# Side-chain swaps in a minibinder against a Rhodanobacter TonB domain

The target is a TonB C-terminal domain-containing protein from a Rhodanobacter species, and the sequence shown may be a single domain of it.

Target sequence: MLLALIPLSASAAQCTKAFMRGGEVTKFDPLAHKALDARYRITDVDPGKRPFVSPKPIAGEMPSAPNSSDGQPIHGYVLLAYVVTTSGYAESPTIVEASNARLSTLALAATETWRFQPGKVDGAEVCIVAMQEFEF

Starting binder, 69 residues: MLRLRPGERLRVELALEAGRPDVEVEVERARPGVVSARAEVDGEERYFFLYLLPDRVVVYLVDRIRVER

Computed backbone of the complex, before any changes:
């Protein structure tokens, strides 16, 4: 039973704890926390009380803007949550809400190309929960 | 119970920056219990996702990207 499992996509998992900037936190915040609660212990940070530096995007591609089969633009929105790791990657991108499944697929694919300058709490690089909305 | 429609304005208590306890946001989209909103803060447009509870509003800052066509 020495080496029975080779999940190729699992090698990128880095964080178990993550920080989230801001708002009022409740035990029942099912949108932001629920999207990532199964994988991360999330601590909310009031940037007025603790030094907080948001992650900064430094590279990556935008999603494509899709058309329907008859050439009409597909408009809508996608709201994602993900964790910016201390290595500068978007980890565990998760759909919080989307108006159209094709848009959510395109938005998820774009996050795979993104690189970040990591965020900081109390002057230390840490994993940060981010929420990203795409308006197509 | 707070009910919101697009175009309505709401003053919310936010910890956006040190010393800035409140901001007025404009509702953009609403569904039961959940609202997308925007506001101008220090000359920049900021976007919000509001989770509406019976006794309070939980507010998240949201980065928004407009996808270029």
């Amino acid at each position: 039973m020495l080496l029975a499992l080779i999940p190729l996509s699992a090698s990128a998992a880095q964080c178990t704890k993550a920080f989230m900037r801001g708002g009022e936190v409740t035990k029942f915040d099912p949108l932001a926390h629920k999207a990532l609660d199964a994988r991360y212990r999330i601590t909310d940070v009031d940037p007025g009380k603790r030094p907080f530096v948001s992650p900064k995007p430094i590279a990556g591609e935008m999603p494509s803007a899709p058309n329907s089969s008859d050439g009409q633009p597909i408009h809508g929105y996608v709201l994602l949550a993900y964790v910016v790791t201390t290595s500068g990657y978007a980890e565990s991108p998760t759909i919080v809400e989307a108006s159209n499944a094709r848009l959510s697929t395109l938005a998820l694919a774009a996050t795979e190309t993104w690189r970040f300058q990591p965020g900081k709490v109390d002057g230390a690089e840490v994993c940060i929960v981010a929420m990203q909305e795409f308006e197509f | 119970m707070l009910r919101l429609r697009p175009g309505e304005r709401l003053r919310v208590e936010l910890a956006l920056e040190a010393g800035r306890p409140d901001v007025e946001v404009e509702v953009e989209r609403a569904r039961p219990g959940v609202v997308s909103a925007r506001a101008e803060v220090d000359g920049e447009e900021r976007y919000f996702f509001l989770y509406l509870l019976p006794d309070r509003v939980v507010v998240y800052l949201v980065d928004r990207i407009r996808v270029e066509r």

The site centres on the target strand from Met131 to Phe136, which pairs with the binder's sixth strand through backbone hydrogen bonds. All structures and changes in binding described here are computed, not measured. Each round modifies the running best, initially the starting binder, and is compared with it.

## Round 1: Phe49→Arg and Ile65→Thr

Binder Phe49 rests on target Leu79, while Ile65, in the paired strand, contacts target Met62, Trp114, Gln132 and Phe134. When introduced together, the swaps greatly improve predicted binding, and both are carried forward.

Arg49 retains Leu79 and adds a salt bridge to target Glu97. Thr65 gives up Trp114 but hydrogen-bonds to Gln132. Each plausibly adds a polar partner while preserving some packing, though their contributions cannot be separated.

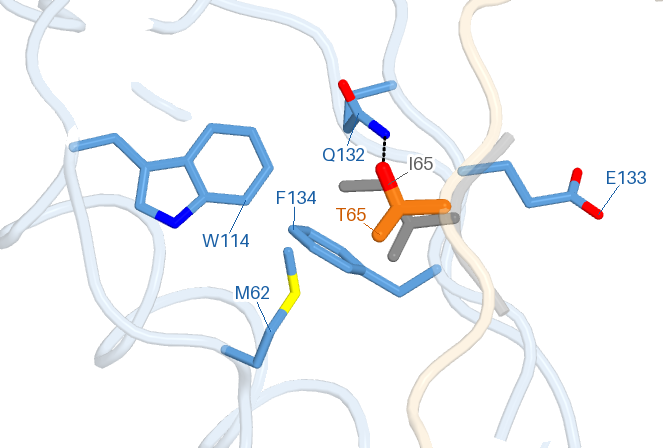
Ile65→Thr beside target Met62, Trp114, Gln132 and Phe134, with the old side chain gray, the new one orange and target residues blue. These views use one predicted model apiece and draw its polar contacts as dashes; only those that persist from model to model count as bonds in the text.

## Round 2: Leu61→Pro

Leu61, in the binder's fifth strand, lies against target Arg21. Predicted binding with proline worsens sharply, and leucine stays.

The variant has no reliable pose. Proline lacks an amide hydrogen and restricts the backbone, so it may distort the strand here.

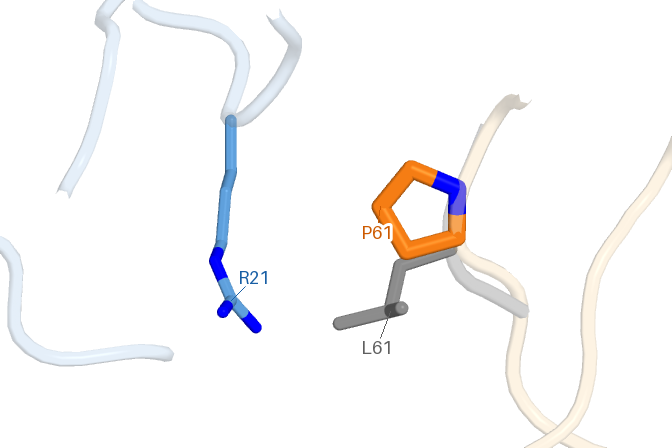
Leu61→Pro near target Arg21, with the variant laid onto the earlier pose.

## Round 3: Ala15→Arg and Val59→Pro

Ala15, in a binder loop, grazes target Gly22, Gly23, Asp46 and Pro47. Val59, in the fifth strand, has no consistent target contact. The modelled interface is better than that of the running best, and both swaps are kept.

Arg15 forms a salt bridge with target Asp44, while Pro59 still makes no lasting contact. Elsewhere, binder Arg49 gains a salt bridge to target Asp29. The benefit could come from these charge pairs or an indirect effect of proline.

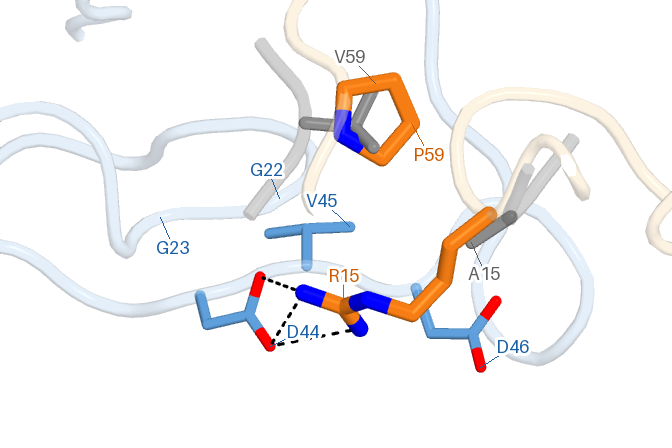
Ala15→Arg and Val59→Pro, shown with target Gly22, Gly23, Asp44 and Asp46.

## Round 4: Val67→Ser

Binder Val67, just beyond the paired strand, sits against target Pro63, Ala65, Phe134, Glu135 and Phe136. Serine severely impairs predicted binding and is not retained.

The backbone bond to Glu135 survives, but packing shrinks to Pro63 and Phe136. A small polar side chain probably covers this hydrophobic patch poorly.

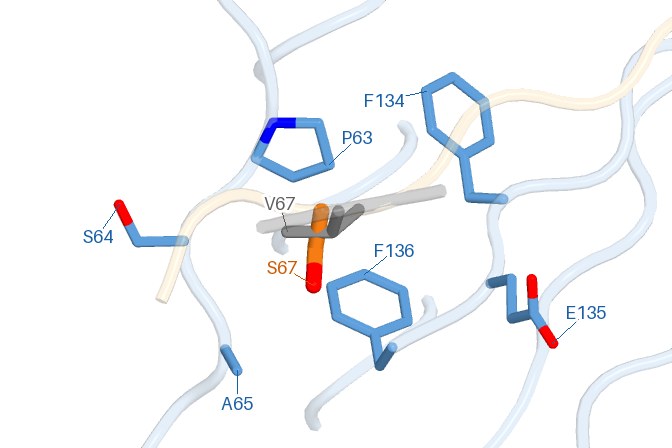
Val67→Ser among target Pro63, Ala65, Phe134 and Phe136.

## Round 5: Arg29→Ile and Asp63→Met

Arg29, in the binder's second strand, lies on target Tyr77 and forms a salt bridge with Glu133. Binder Asp63 makes backbone hydrogen bonds to target Met131, Gln132 and Glu133. Computed binding with the pair worsens greatly, and both swaps are dropped.

No dependable pose emerges. Losing the Arg29 salt bridge is a plausible cause, but methionine may also contribute.

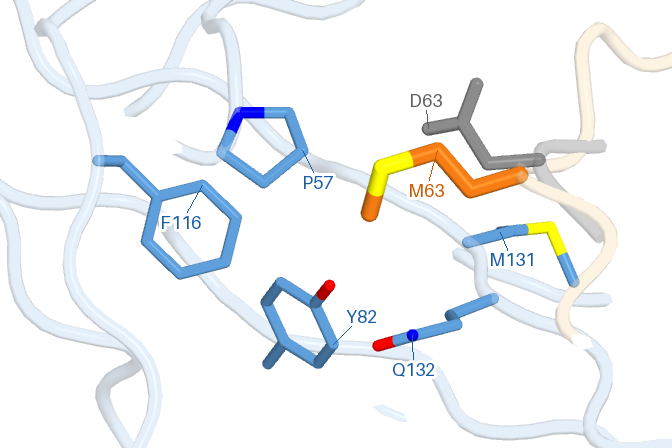
Asp63→Met with target Pro57, Tyr82, Phe116, Met131 and Gln132.

## Round 6: Tyr60→His

Tyr60, in the binder's fifth strand, contacts target Met20, Gly22, Val25 and Met131. The predicted interface with histidine is far worse than that of the running best, so tyrosine remains.

The variant cannot be placed with confidence. The more polar histidine ring may be a poor partner for the two methionines.

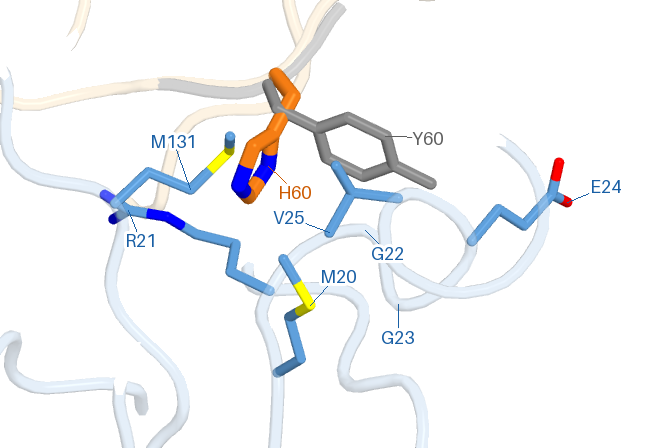
Tyr60→His near target Met20, Val25 and Met131, superposed on the earlier pose.

## Round 7: Arg29→Asp and Asp63→Phe

Binder Arg29 engages target Tyr77 and Glu133, and Asp63 bonds through its backbone to the target strand. Together, the swaps greatly impair predicted binding, and neither is kept.

Phe63 preserves strand pairing and reaches target Pro55, Lys56, Pro57, Phe116 and Gln132, but binder Asp29 has no stable contact. As in round 5, the Arg29 salt bridge is gone, and an acid may also be repelled by Glu133. The bulky Phe63 could share responsibility.

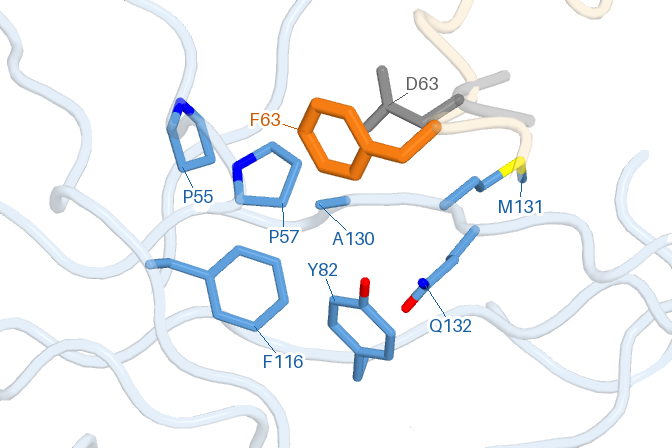
Asp63→Phe with target Pro55, Pro57, Phe116 and Gln132.

## Round 8: Asp63→Thr

Binder Asp63 meets target Met131, Gln132 and Glu133 through backbone hydrogen bonds. Predicted binding with threonine holds, and the running best is unchanged.

Thr63 keeps the bonds to Met131 and Glu133 and leans on Gln132. The position appears to need its backbone pairing more than its charge.

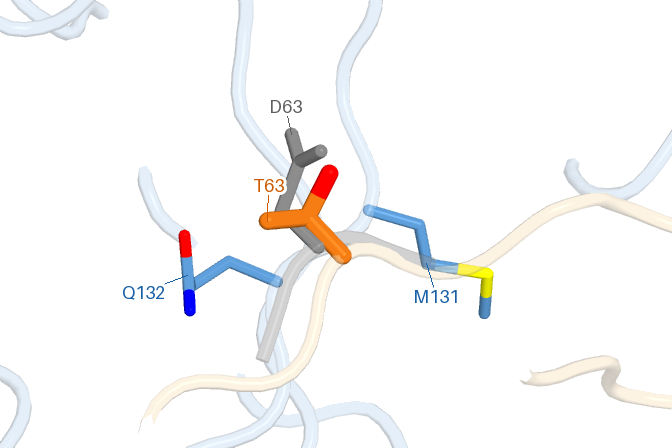
Asp63→Thr beside target Met131 and Gln132.

## Round 9: Tyr60→Ile

Binder Tyr60 spans target Met20, Gly22, Val25 and Met131. The modelled interface with isoleucine is better than that of the running best, and the swap is carried forward.

Ile60 touches only the two methionines. Given the histidine result, hydrophobic fit seems to matter more than having a ring. Isoleucine's branched side chain also suits a strand.

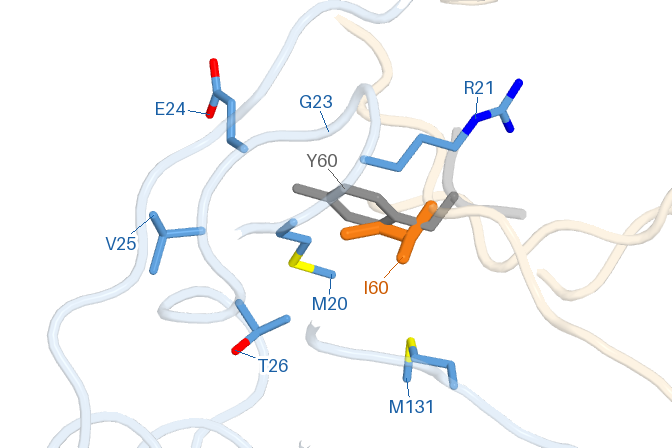
Tyr60→Ile with target Met20, Val25 and Met131.

## Round 10: Arg15→Asp and Arg49→Leu

Binder Arg15 touches target Gly22 and pairs with Asp44. Arg49, in the binder's fourth strand, bridges target Asp29 and Glu97 while lying on Leu79 and Met131. These swaps impair predicted binding, so both arginines stay.

Asp15 makes a backbone hydrogen bond to target Arg21 and touches Pro47, but approaches the like-charged Asp46. Leu49 keeps the packing without the salt bridges. Either change could weaken charge complementarity.

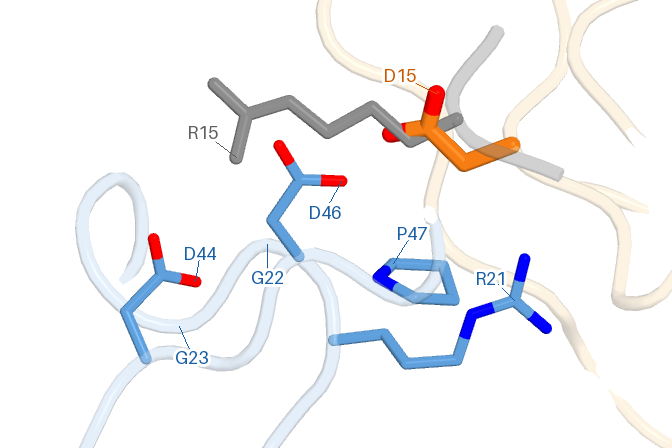
Arg15→Asp near target Arg21, Asp44, Asp46 and Pro47.

## Round 11: Arg49→Asn

Binder Arg49 combines salt bridges to target Asp29 and Glu97 with packing against Leu79 and Met131. Computed binding with asparagine worsens steeply, and the swap is discarded.

Asn49 forms neither bridge and only brushes the hydrophobic pair. The leucine variant, which keeps that packing, loses less, suggesting that arginine's aliphatic stem matters as well as its charge.

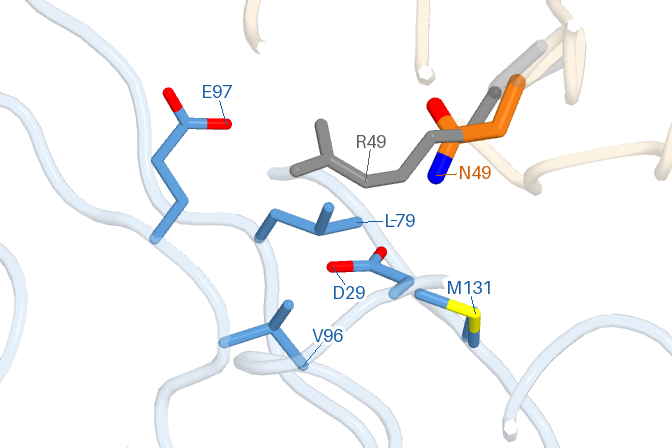
Arg49→Asn with target Asp29, Leu79, Glu97 and Met131.

## Round 12: Arg15→Met

Binder Arg15 contacts target Gly22 and forms a salt bridge with Asp44. The predicted interface with methionine is about equal to that of the running best, which keeps arginine.

Met15 makes only a backbone hydrogen bond to target Arg21. The Asp44 bridge therefore looks dispensable and is unlikely to explain round 3 by itself.

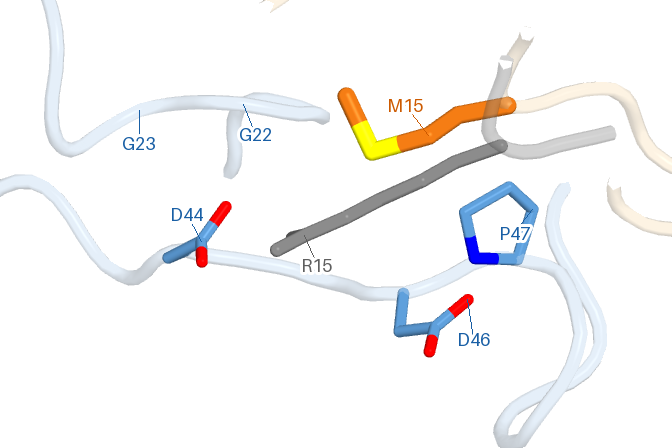
Arg15→Met near target Gly22, Asp44, Asp46 and Pro47.

## Round 13: Arg66→Glu and Arg69→Val

Binder Arg66 forms a salt bridge with target Glu135. The binder's terminal Arg69 hydrogen-bonds to target Ala65, Pro66, Asn67 and Ile74 and rests on Pro73. Introduced together, the swaps severely impair predicted binding and are dropped.

No reliable pose is found. Glu66 would face a like charge, and valine's side chain cannot form hydrogen bonds, so either may be responsible.

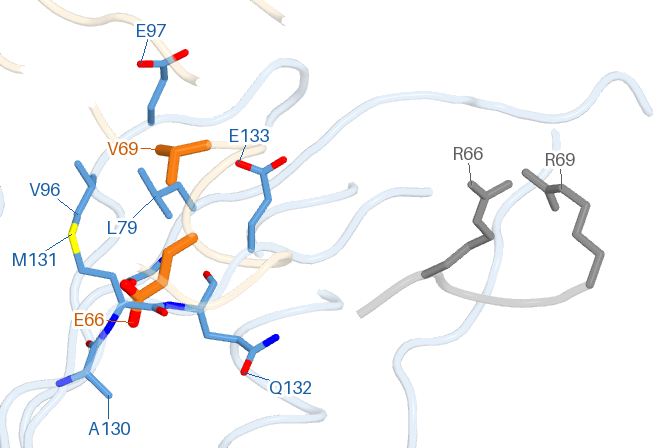
Arg66→Glu and Arg69→Val laid onto the earlier pose, with target Leu79, Glu97, Met131 and Glu133.

## Round 14: Thr65→Asp and Val67→Trp

Binder Thr65 touches target Met62 and Phe134 and hydrogen-bonds to Gln132. Binder Val67 fills the patch formed by target Pro63, Ala65, Phe134 and Phe136. Modelled binding with the pair worsens greatly, and neither swap is kept.

The variant's placement is uncertain. Aspartate would put a charge against nonpolar residues, and tryptophan may be too large for valine's space.

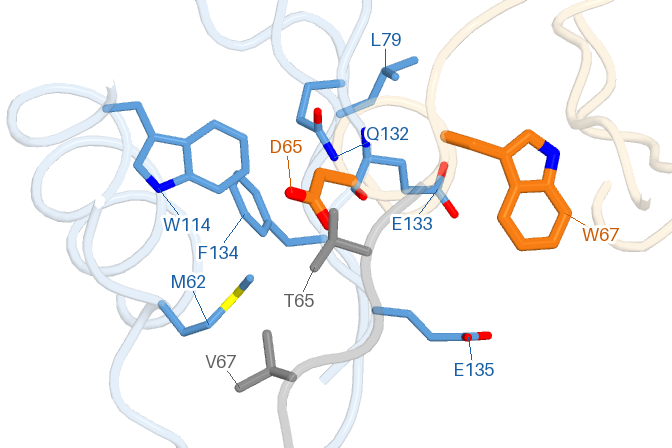
Thr65→Asp and Val67→Trp superposed on the earlier pose, with target Met62, Trp114, Gln132 and Phe134.

## Round 15: Leu16→Val

Leu16, in a binder loop, shares a backbone hydrogen bond with target Gly48. The predicted interface with valine roughly matches that of the running best, and leucine stays.

Val16 instead bonds through its backbone to target Arg21 and touches Gly22, while binder Arg15 gains a salt bridge to target Glu24. This loop seems able to adopt comparable alternative arrangements.

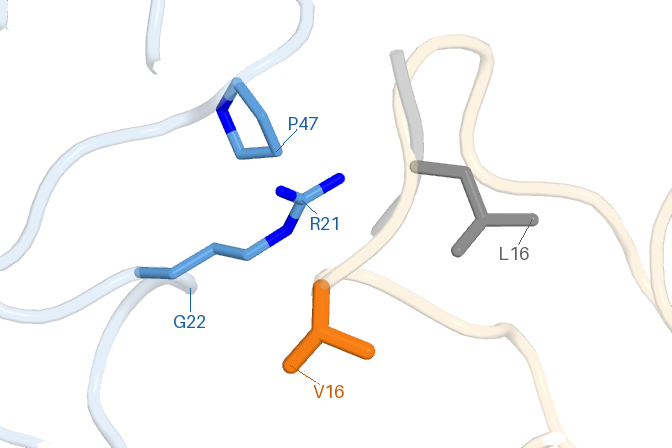
Leu16→Val near target Arg21, Gly22 and Pro47, with the old binder laid onto the new pose.

## Round 16: Arg20→Tyr and Tyr51→Trp

Arg20, in a binder loop, pairs with target Asp46 close to the like-charged Lys49. Tyr51, in the binder's fourth strand, lies on target Phe28 and hydrogen-bonds to Asp29. The swaps greatly impair predicted binding and are not retained.

Tyr20 makes no persistent contact. Trp51 keeps the hydrogen bond but trades Phe28 for target Pro30, and binder Ile60 loses target Met20. Both the missing salt bridge and the shifted packing could contribute.

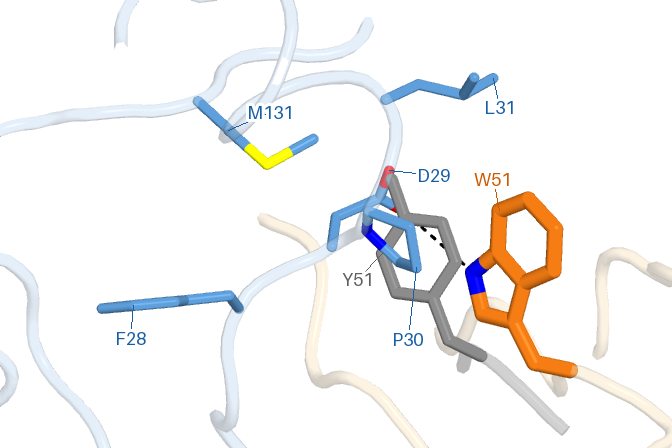
Tyr51→Trp with target Phe28, Asp29 and Pro30.

## Round 17: Tyr51→Lys and Val62→Ile

Binder Tyr51 engages target Phe28 and Asp29, while Val62, in a binder loop, sits on target Leu79 and Met131. Computed binding with the pair worsens sharply, and the running best stands.

Lys51 leaves Asp29 and bonds to the backbone of target Lys27, still touching Phe28. Ile62 adds contact with target Glu133, but binder Ile60 loses both target methionines. Either swap may disturb this hydrophobic cluster.

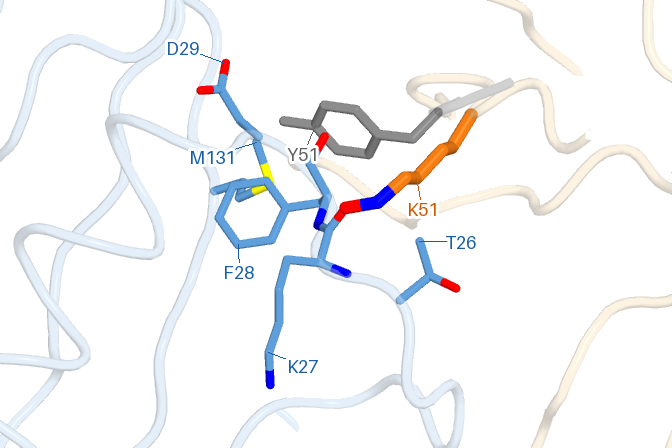
Tyr51→Lys with target Lys27, Phe28 and Asp29.

## Round 18: Arg66→Tyr

Arg66, in the binder's paired strand, forms a salt bridge with target Glu135. The predicted interface with tyrosine is far worse than that of the running best, and arginine stays.

The variant has no trustworthy pose. This single swap suggests that the charge pair is important, consistent with round 13.

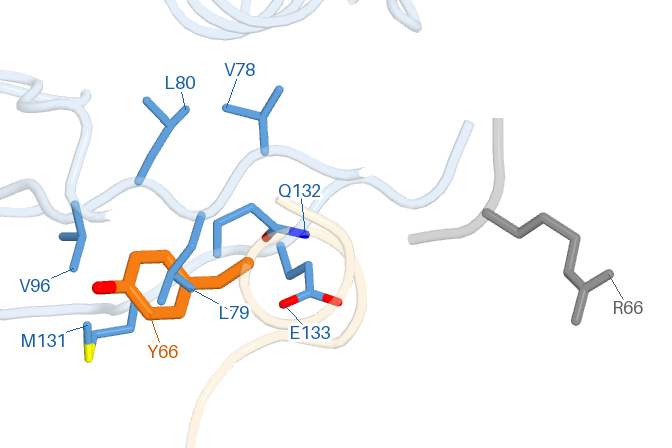
Arg66→Tyr laid onto the earlier pose, with target Leu79, Met131, Gln132 and Glu133.

## The resulting design

The overall best is the round 9 design, carrying Ala15→Arg, Phe49→Arg, Val59→Pro, Tyr60→Ile and Ile65→Thr. It is predicted to bind far better than the starting binder, with a confidently modelled interface.

Final sequence: MLRLRPGERLRVELRLEAGRPDVEVEVERARPGVVSARAEVDGEERYFRLYLLPDRVVPILVDRTRVER

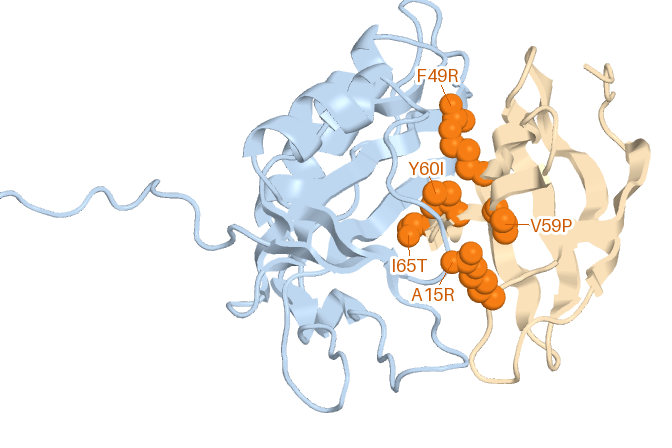
The final complex, with the target pale blue, the binder pale orange and side chains that differ from the start as orange spheres.

## What the target wants from a binder

The predictions favor a binder whose residues 63, 65 and 67 pair through their backbones with the target's Met131–Glu135 stretch, supported by compact side chains. Binder Ile60 suits target Met20 and Met131, and Val67 suits the patch around target Phe134 and Phe136. Binder Thr65 offers both packing and a hydrogen bond, although its benefit is not isolated.

They also favor arginines facing the target's acids, most clearly binder Arg49 at target Asp29 and Glu97, and binder Arg66 at target Glu135. Binder Arg20, Arg29, Tyr51, Val62 and Arg69 appear worth keeping, but the evidence comes only from paired swaps. Binder positions 15, 16 and 63 tolerate methionine, valine and threonine, respectively.

The predictions disfavor proline at binder position 61, histidine at 60, short polar side chains at 49 and 67, and loss of the positive charge at 66. Less certainly, they argue against placing acids opposite the target's own acidic residues.